# Designing a minibinder against a DUF4280 domain-containing protein

The binder covers a largely hydrophobic surface of a DUF4280 domain-containing protein from Bacteroidota, formed mostly by loops and bordered by lysines. It is a 63-residue minibinder that meets this surface mainly with side chains from its five strands. All structures and binding outcomes here are computed estimates, and none has been measured.

Target sequence: MPKCVCNGAKLKCSFGTGPKSMVVLPISRTTTQMAKPLANQLDMIPFLNIPAFGQCKSPANPMNWKMAGPVPVFVPSSCIPVPVMPWSPVATKTKIGKQPALLETSKTMCVWAGSIQVDDPGTEKIEIK

Starting binder: GKRIILQTVDKDGNVTYKEITEEEADKYDFDEIEVRDDDGDPIIVKINADDDDGIIIAIIIIN

Predicted complex (target, then binder):
């Protein structure tokens, strides 16, 4: 069974330069003693829930193209994450707030064609951490 | 300059992004949160904590 995802989980983008931390706030959510609130399907706010992934290597990102005279040159720019859909798949029976819980198998997509997915859900033994 | 982007998600899961003015942003009552980009520079995020009806509104301020 796939694990739930918590505050401090690591996310990755297929066009990013490395995993980065997800921030999940305890707004309208049950928290643990470790203050590790769980993520839900709509936790996809740029720079908060879905971090910048370093530099963006996507050829679909127009910011990555510079002109050297008439010649276009590919130069990676800093990541600006723009998720375009709610996370999927999500839990079928477990809700965090009013939305289904995020799973370690959940993915979304960036407008620049990057696949954003969970690298480390951050949830091993929640009662201890 | 300063850019203010409004994210909305409707009940069908449609995500939209709209650039808004400071005047438009001021009519929302948000919780303010400072996050850091990859270079360590601050980005201000304002979040609507009320998720009634499944609509989430966030304002992302990009300097």
């Amino acid at each position: 069974m796939p694990k739930c995802v918590c505050n401090g989980a690591k996310l990755k983008c297929s066009f990013g330069t490395g995993p980065k931390s997800m921030v999940v706030l305890p707004i309208s959510r049950t928290t643990t003693q470790m203050a590790k609130p769980l993520a839900n399907q709509l936790d996809m706010i740029p720079f908060l829930n879905i971090p910048a992934f370093g530099q963006c290597k996507s050829p679909a990102n127009p910011m990555n193209w510079k002109m050297a005279g008439p010649v276009p040159v590919f130069v990676p720019s800093s990541c600006i994450p723009v998720p375009v859909m709610p996370w999927s798949p999500v839990a079928t029976k477990t809700k965090i707030g009013k939305q289904p819980a995020l799973l370690e198998t959940s993915k979304t997509m960036c407008v620049w064609a990057g696949s954003i997915q969970v690298d480390d859900p951050g949830t091993e033994k929640i009662e201890i951490k | 300059g300063k850019r203010i982007i409004l994210q909305t998600v409707d009940k069908d899961g449609n995500v939209t992004y709209k650039e808004i003015t400071e005047e438009e942003a001021d009519k929302y009552d948000f919780d303010e949160i400072e996050v850091r980009d990859d270079d360590g520079d601050p980005i201000i995020v304002k979040i609507n904590a009320d998720d009634d009806d499944g609509i989430i509104i966030a304002i992302i301020i990009i300097n």

Every change is made in the binder, and each variant is built on and compared with the best design so far.

Variant 1. I33Y with I62L is predicted to render the binder more potent at binding the target. On strand 3, I33 touches target L25, while the larger tyrosine also reaches target I27. On strand 5, L62 rests against target F47, which I62 only grazes. The backbone of binder A49 also gains a hydrogen bond to target S28. Fuller coverage of hydrophobic surface is a plausible cause, though neither change is tested alone. Both are carried forward.

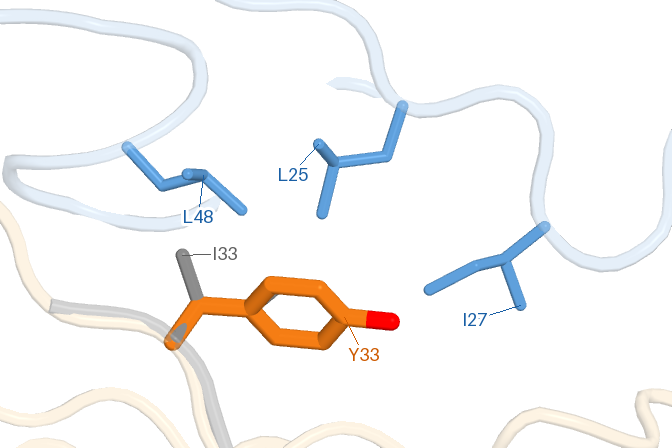
I33Y beside target L25, I27 and L48, with the old side chain in gray, the new one in orange and target residues in blue. Here and below, any dashes link polar atoms that lie close in one sampled model; the discussion ignores those that don't recur across predictions.

Variant 2. Note: I60F with L62E is expected to weaken the complex with the target. These strand 5 positions lose their respective contacts with target P46 and F47. Phenylalanine may fit poorly in place of isoleucine, and charged glutamate is an unlikely partner for an aromatic face. Binder V35 also leaves target F47, and binder D38 loses its salt bridge to target K20, though it gains a hydrogen bond to the backbone of target S21. The pair is dropped.

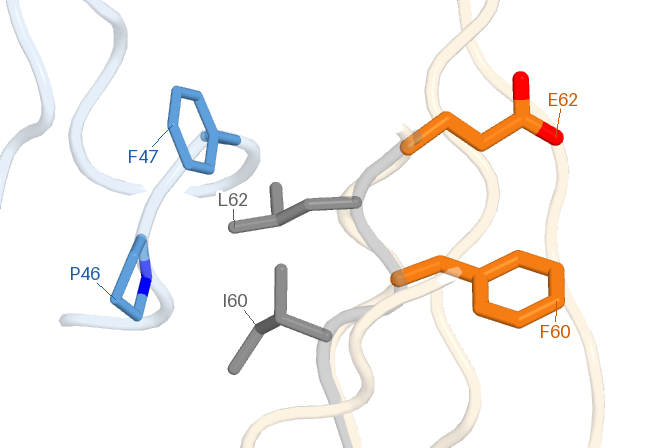
I60F and L62E with target P46 and F47.

Variant 3. Judged against the best design so far, the Q7M and D41N variant has a firmer predicted hold on the target. On strand 1, Q7 hydrogen-bonds to the backbone of target M44. Methionine gives up that bond to lie along target M44, I45 and P46, a nonpolar stretch that should suit it. Binder position 41 has no lasting contact before or after. Elsewhere, binder V9 gains target M44, binder I56 gains target I45, and binder D39 hydrogen-bonds to target S78. The contacts point toward M7 without isolating it. Both changes are kept.

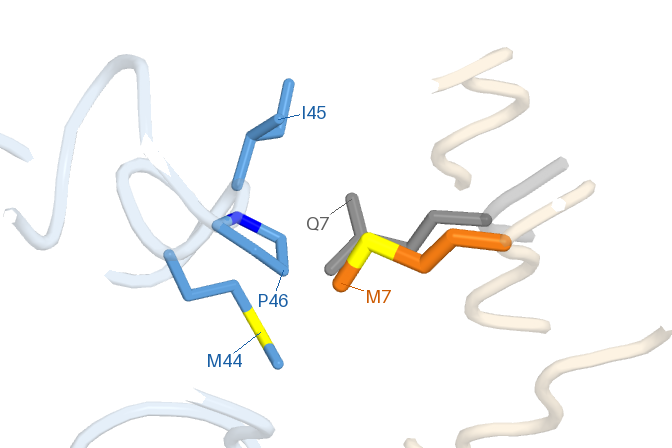
Q7M with target M44, I45 and P46.

Variant 4. Once G54K and L62F are introduced, the modelled interaction with the target weakens sharply. Binder G54, on strand 5, lies at the fringe of target L42 and Q99, and binder L62 meets target F47. The variant cannot be placed reliably, so its contacts are unknown. Lysine may crowd a spot that needs glycine, or phenylalanine may be too bulky. Neither is kept.

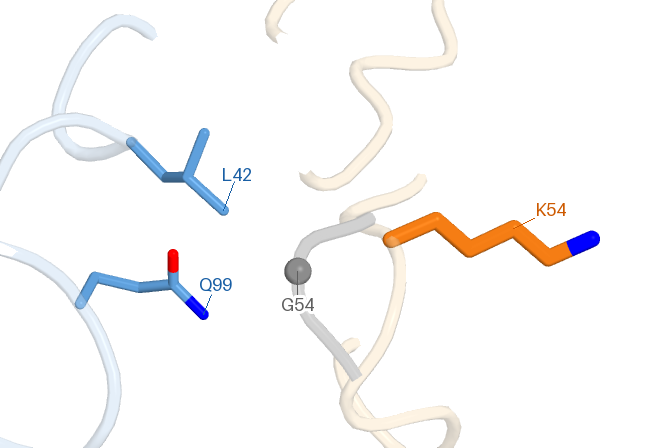
G54K near target L42 and Q99, with the variant overlaid on the earlier design's pose.

Variant 5. D37E with I43M seems to diminish predicted affinity greatly. Beforehand, D37 on strand 3 brushes target F47 and I43 on strand 4 sits against it. No dependable binding mode emerges afterward. Both replacements are longer and more flexible, which may disturb the fit around that ring. The pair is discarded.

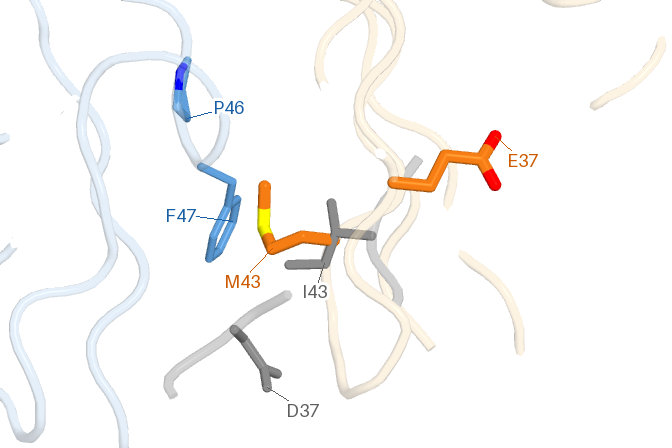
I43M and D37E near target P46 and F47, with the variant overlaid on the earlier design's pose.

Variant 6. D38L with I60T renders the binder far less potent at binding the target in the prediction. Binder D38, in a loop, forms a salt bridge with target K20 and a hydrogen bond to the backbone of target G54, and leucine can make neither. Threonine offers target P46 less nonpolar surface than I60 does. Either loss could explain why the model finds no convincing placement. Both changes are dropped.

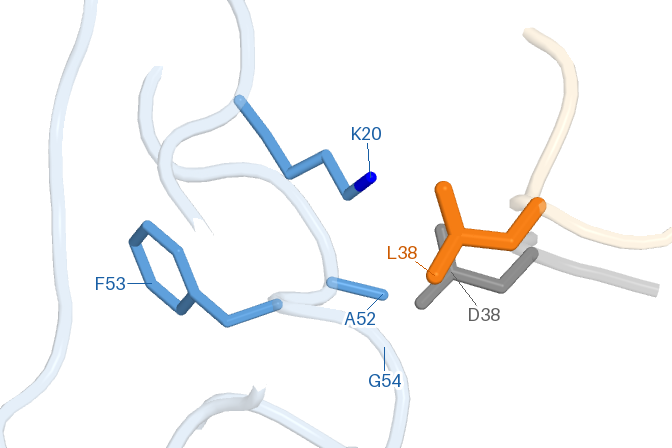
D38L with target K20, A52, F53 and G54.

Variant 7. Note: V15M with D52E is expected to weaken the complex considerably. On strand 2, methionine retains the valine's contacts with target M44, V84 and M85 and adds P83. However, binder Y17 loses its nonpolar contact with target P83, and binder V9 loses target M44, suggesting that the longer side chain displaces its neighbors. Binder E52, in a loop, only skims target K98, which D52 lies against. The variant is set aside.

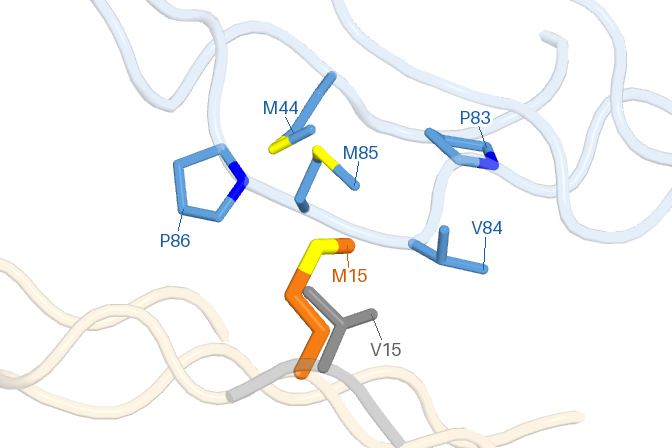
V15M with target M44, P83, V84, M85 and P86.

Variant 8. Against the best design so far, the I55V and I56V variant's predicted hold is neither firmer nor looser. Both changes shorten strand 5 side chains by one carbon. Binder position 55 remains marginal to target L42, while V56 keeps target L42 and I45 but loses M44. That contact appears dispensable here. With no gain, both isoleucines stay.

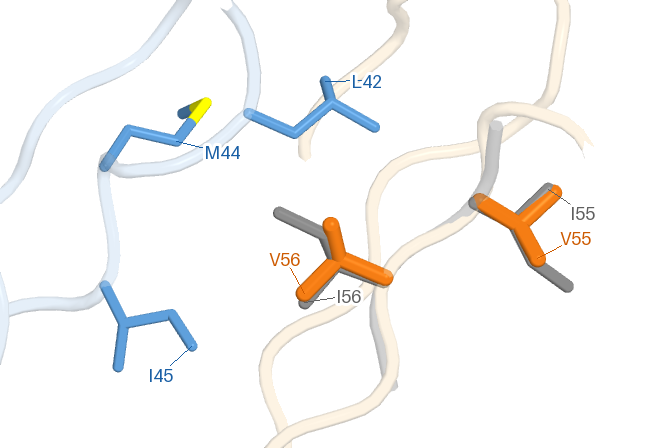
I56V and I55V with target L42, M44 and I45.

Variant 9. Once M7I and I55F are introduced, the computed interaction weakens severely. Binder M7 spans target M44, I45 and P46, whereas binder I55 hardly reaches target L42. The variant has no trustworthy pose from which to read new contacts. Isoleucine, branched next to the backbone, may be unable to follow methionine's path, and the added ring could also interfere. Neither is retained.

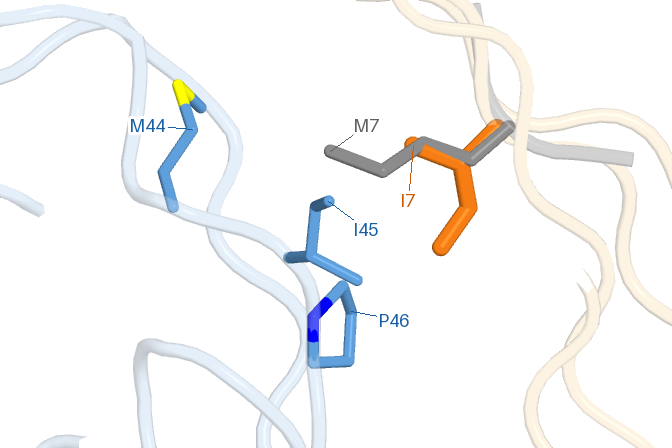
M7I with target M44, I45 and P46.

Variant 10. V15E with V35I seems to cut predicted affinity steeply. Binder V15 faces target M44, V84 and M85, and binder V35, on strand 3, faces target F47 and L48. The model cannot settle on a complex. Burying glutamate in a nonpolar patch would be costly, although extra bulk at binder position 35 may contribute. Both valines stay.

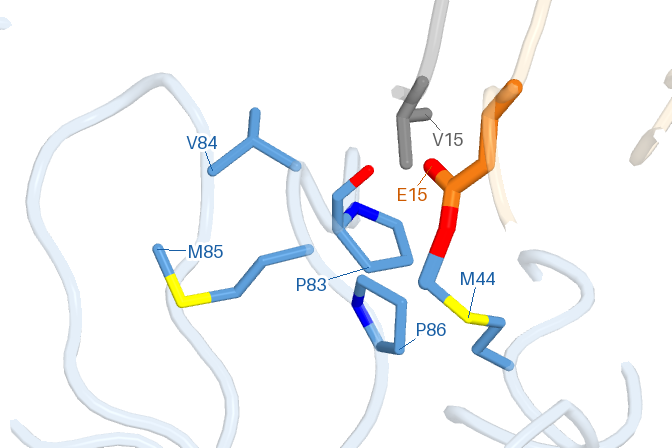
V15E with target M44, P83, V84, M85 and P86.

Variant 11. V15I with G40D is predicted to render the binder less potent at binding the target. Binder I15 touches the same target residues as valine, M44, V84 and M85, but binder V9 again loses target M44. Even one extra carbon may crowd this site. Binder position 40, on strand 4, stays out of regular contact, so any effect there is probably indirect. The pair is dropped.

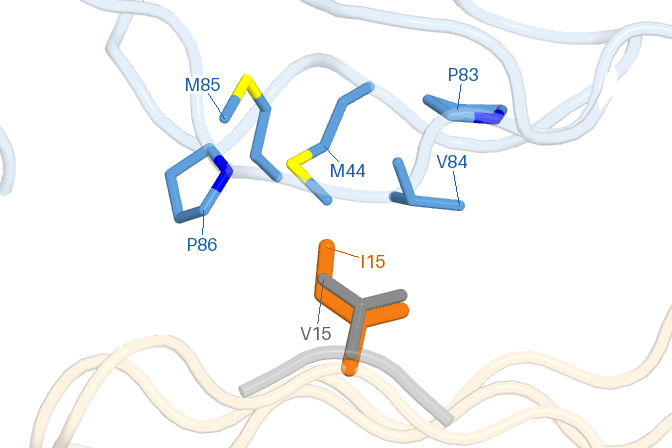
V15I with target M44, P83, V84, M85 and P86.

Variant 12. Note: Y33F with D52N is expected to leave the complex essentially unchanged. By now binder Y33 contacts only target L25, as does phenylalanine, so the hydroxyl seems unnecessary. Neutral N52 loosens its contact with target K98 and grazes Q99, while binder D53 forms a salt bridge with that lysine and may compensate. Neither change is adopted.

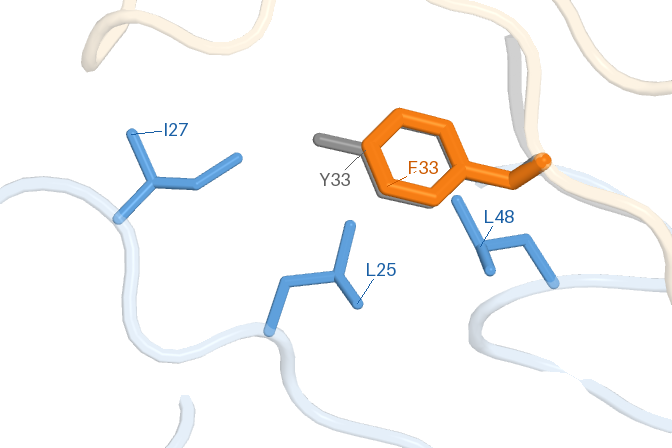
Y33F with target L25, I27 and L48.

Variant 13. Judged against the best design so far, the Y17F and G54W variant's predicted hold is much looser. On strand 2, Y17 lies against target P46, V82 and P83 and hydrogen-bonds to the P83 backbone. Phenylalanine lacks the hydroxyl for that bond, and tryptophan adds great bulk near target L42 and Q99. With no credible pose, the two effects cannot be separated. Both changes are discarded.

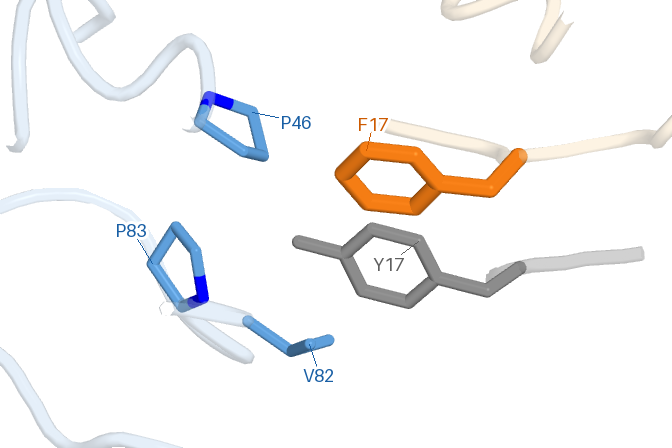
Y17F with target P46, V82 and P83.

Variant 14. Once M7I and I56V are introduced, the modelled interaction weakens drastically. The original residues together cover target L42, M44, I45 and P46, and the variant's placement is uncertain. I56V is tolerated in variant 8, while M7I also appears in variant 9, which makes the branched residue at binder position 7 the likelier cause. M7 and I56 stay.

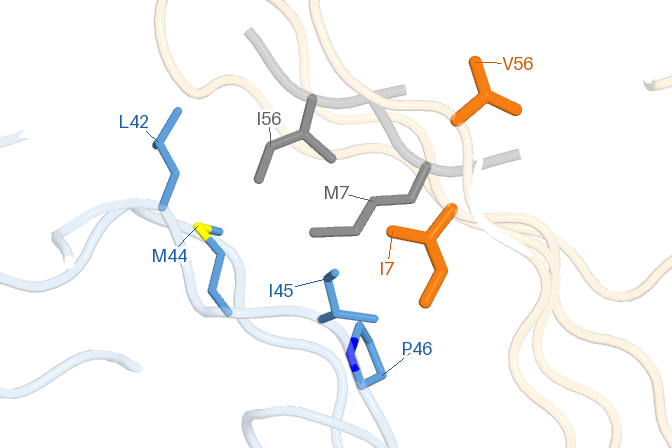
M7I and I56V with target L42, M44, I45 and P46.

Variant 15. D52K with A58I seems to diminish predicted affinity heavily. Binder position 52 loses target K98, plausibly through repulsion between lysines, and position 58 loses target I45. Strand 5 appears to shift: binder I55, I57 and I59 take over the contacts with target L42, I45 and P46 from I56 and I60. Isoleucine may be too large for the alanine's space. Neither change is kept.

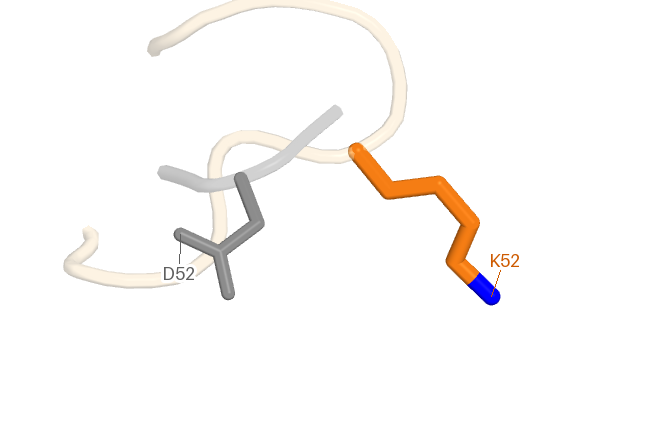
D52K, with the old binder overlaid on the new pose and no target residue near enough to draw.

Variant 16. I43V with A49I is predicted to render the binder more potent at binding the target. On strand 4, the smaller V43 still meets target F47. I49 gives up the alanine's contact with target I27 and only brushes L42 and I45, and binder A58 loses target I45. These contacts do not explain the gain. It may come from binder D51, which now lies against target K98 and hydrogen-bonds to the K98 backbone and to Q99. Both changes are carried forward.

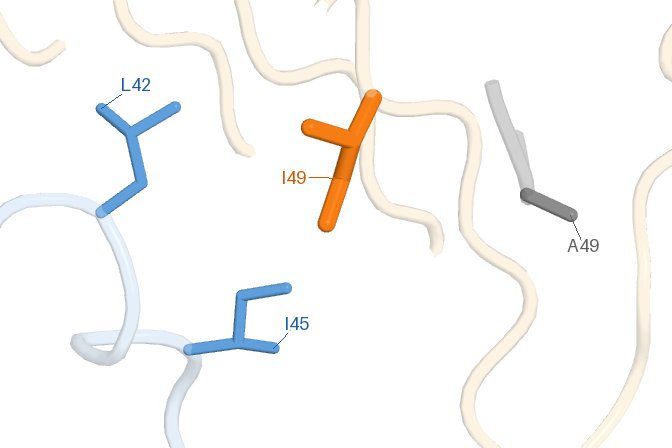
A49I near target L42 and I45, with the old binder overlaid on the new pose.

Variant 17. Note: V15L with I47W is expected to weaken the complex substantially. Binder L15 keeps target M44, V84 and M85, but binder V9 loses target M44, as it does with M15 and I15. On strand 4, W47 retains the isoleucine's contacts with target I45 and L48 and adds L25, while binder A58 regains target I45. The added contacts bring no net benefit, perhaps because the larger side chains strain the fit. The pair is dropped.

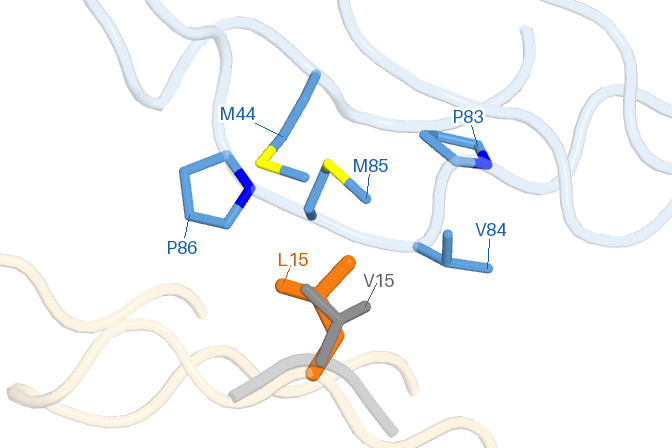
V15L with target M44, P83, V84, M85 and P86.

The best design overall is variant 16, which carries Q7M, I33Y, D41N, I43V, A49I and I62L. It is predicted to bind far better than the starting binder, with a confidently modelled interface.

Final binder: GKRIILMTVDKDGNVTYKEITEEEADKYDFDEYEVRDDDGNPVIVKINIDDDDGIIIAIIILN

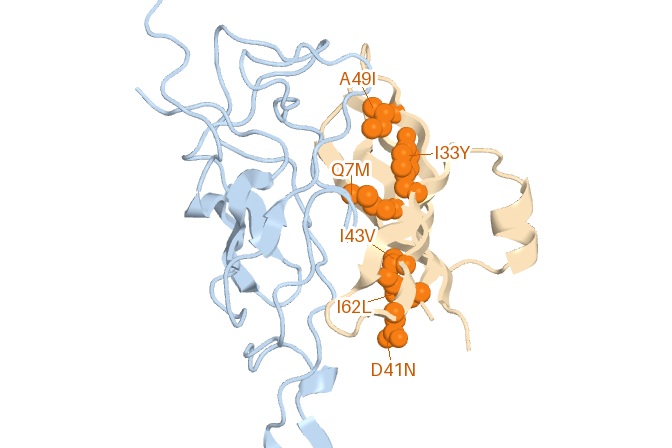
The whole final complex, with the target in pale blue, the binder in pale orange and side chains that differ from the start as orange spheres.

The predictions favor closely fitted nonpolar side chains over the target's loop from L42 to L48. Flexible, unbranched binder M7 follows target M44, I45 and P46, supported by binder V9, I56 and I60. Medium aliphatic residues at binder positions 35, 43, 45, 47 and 62 cover target F47 and L48. Small binder V15 suits target M44, V84 and M85, and either tyrosine or phenylalanine at binder position 33 serves target L25.

Around this core, the models favor polar anchors: the hydroxyl of binder Y17 at the target P83 backbone, binder D38 at target K20, binder D39 at target S78, and binder D51 and D52 at target K98.

The predictions argue against branching at binder position 7, anything larger than valine at 15, lysine at 52, and bulk at 54 or 58. They also discourage polar residues at binder positions 60 and 62, and large rings at 47, 60 and 62. Because every variant pairs two changes, these preferences are inferences, best supported where a pattern recurs, as at binder positions 7 and 15.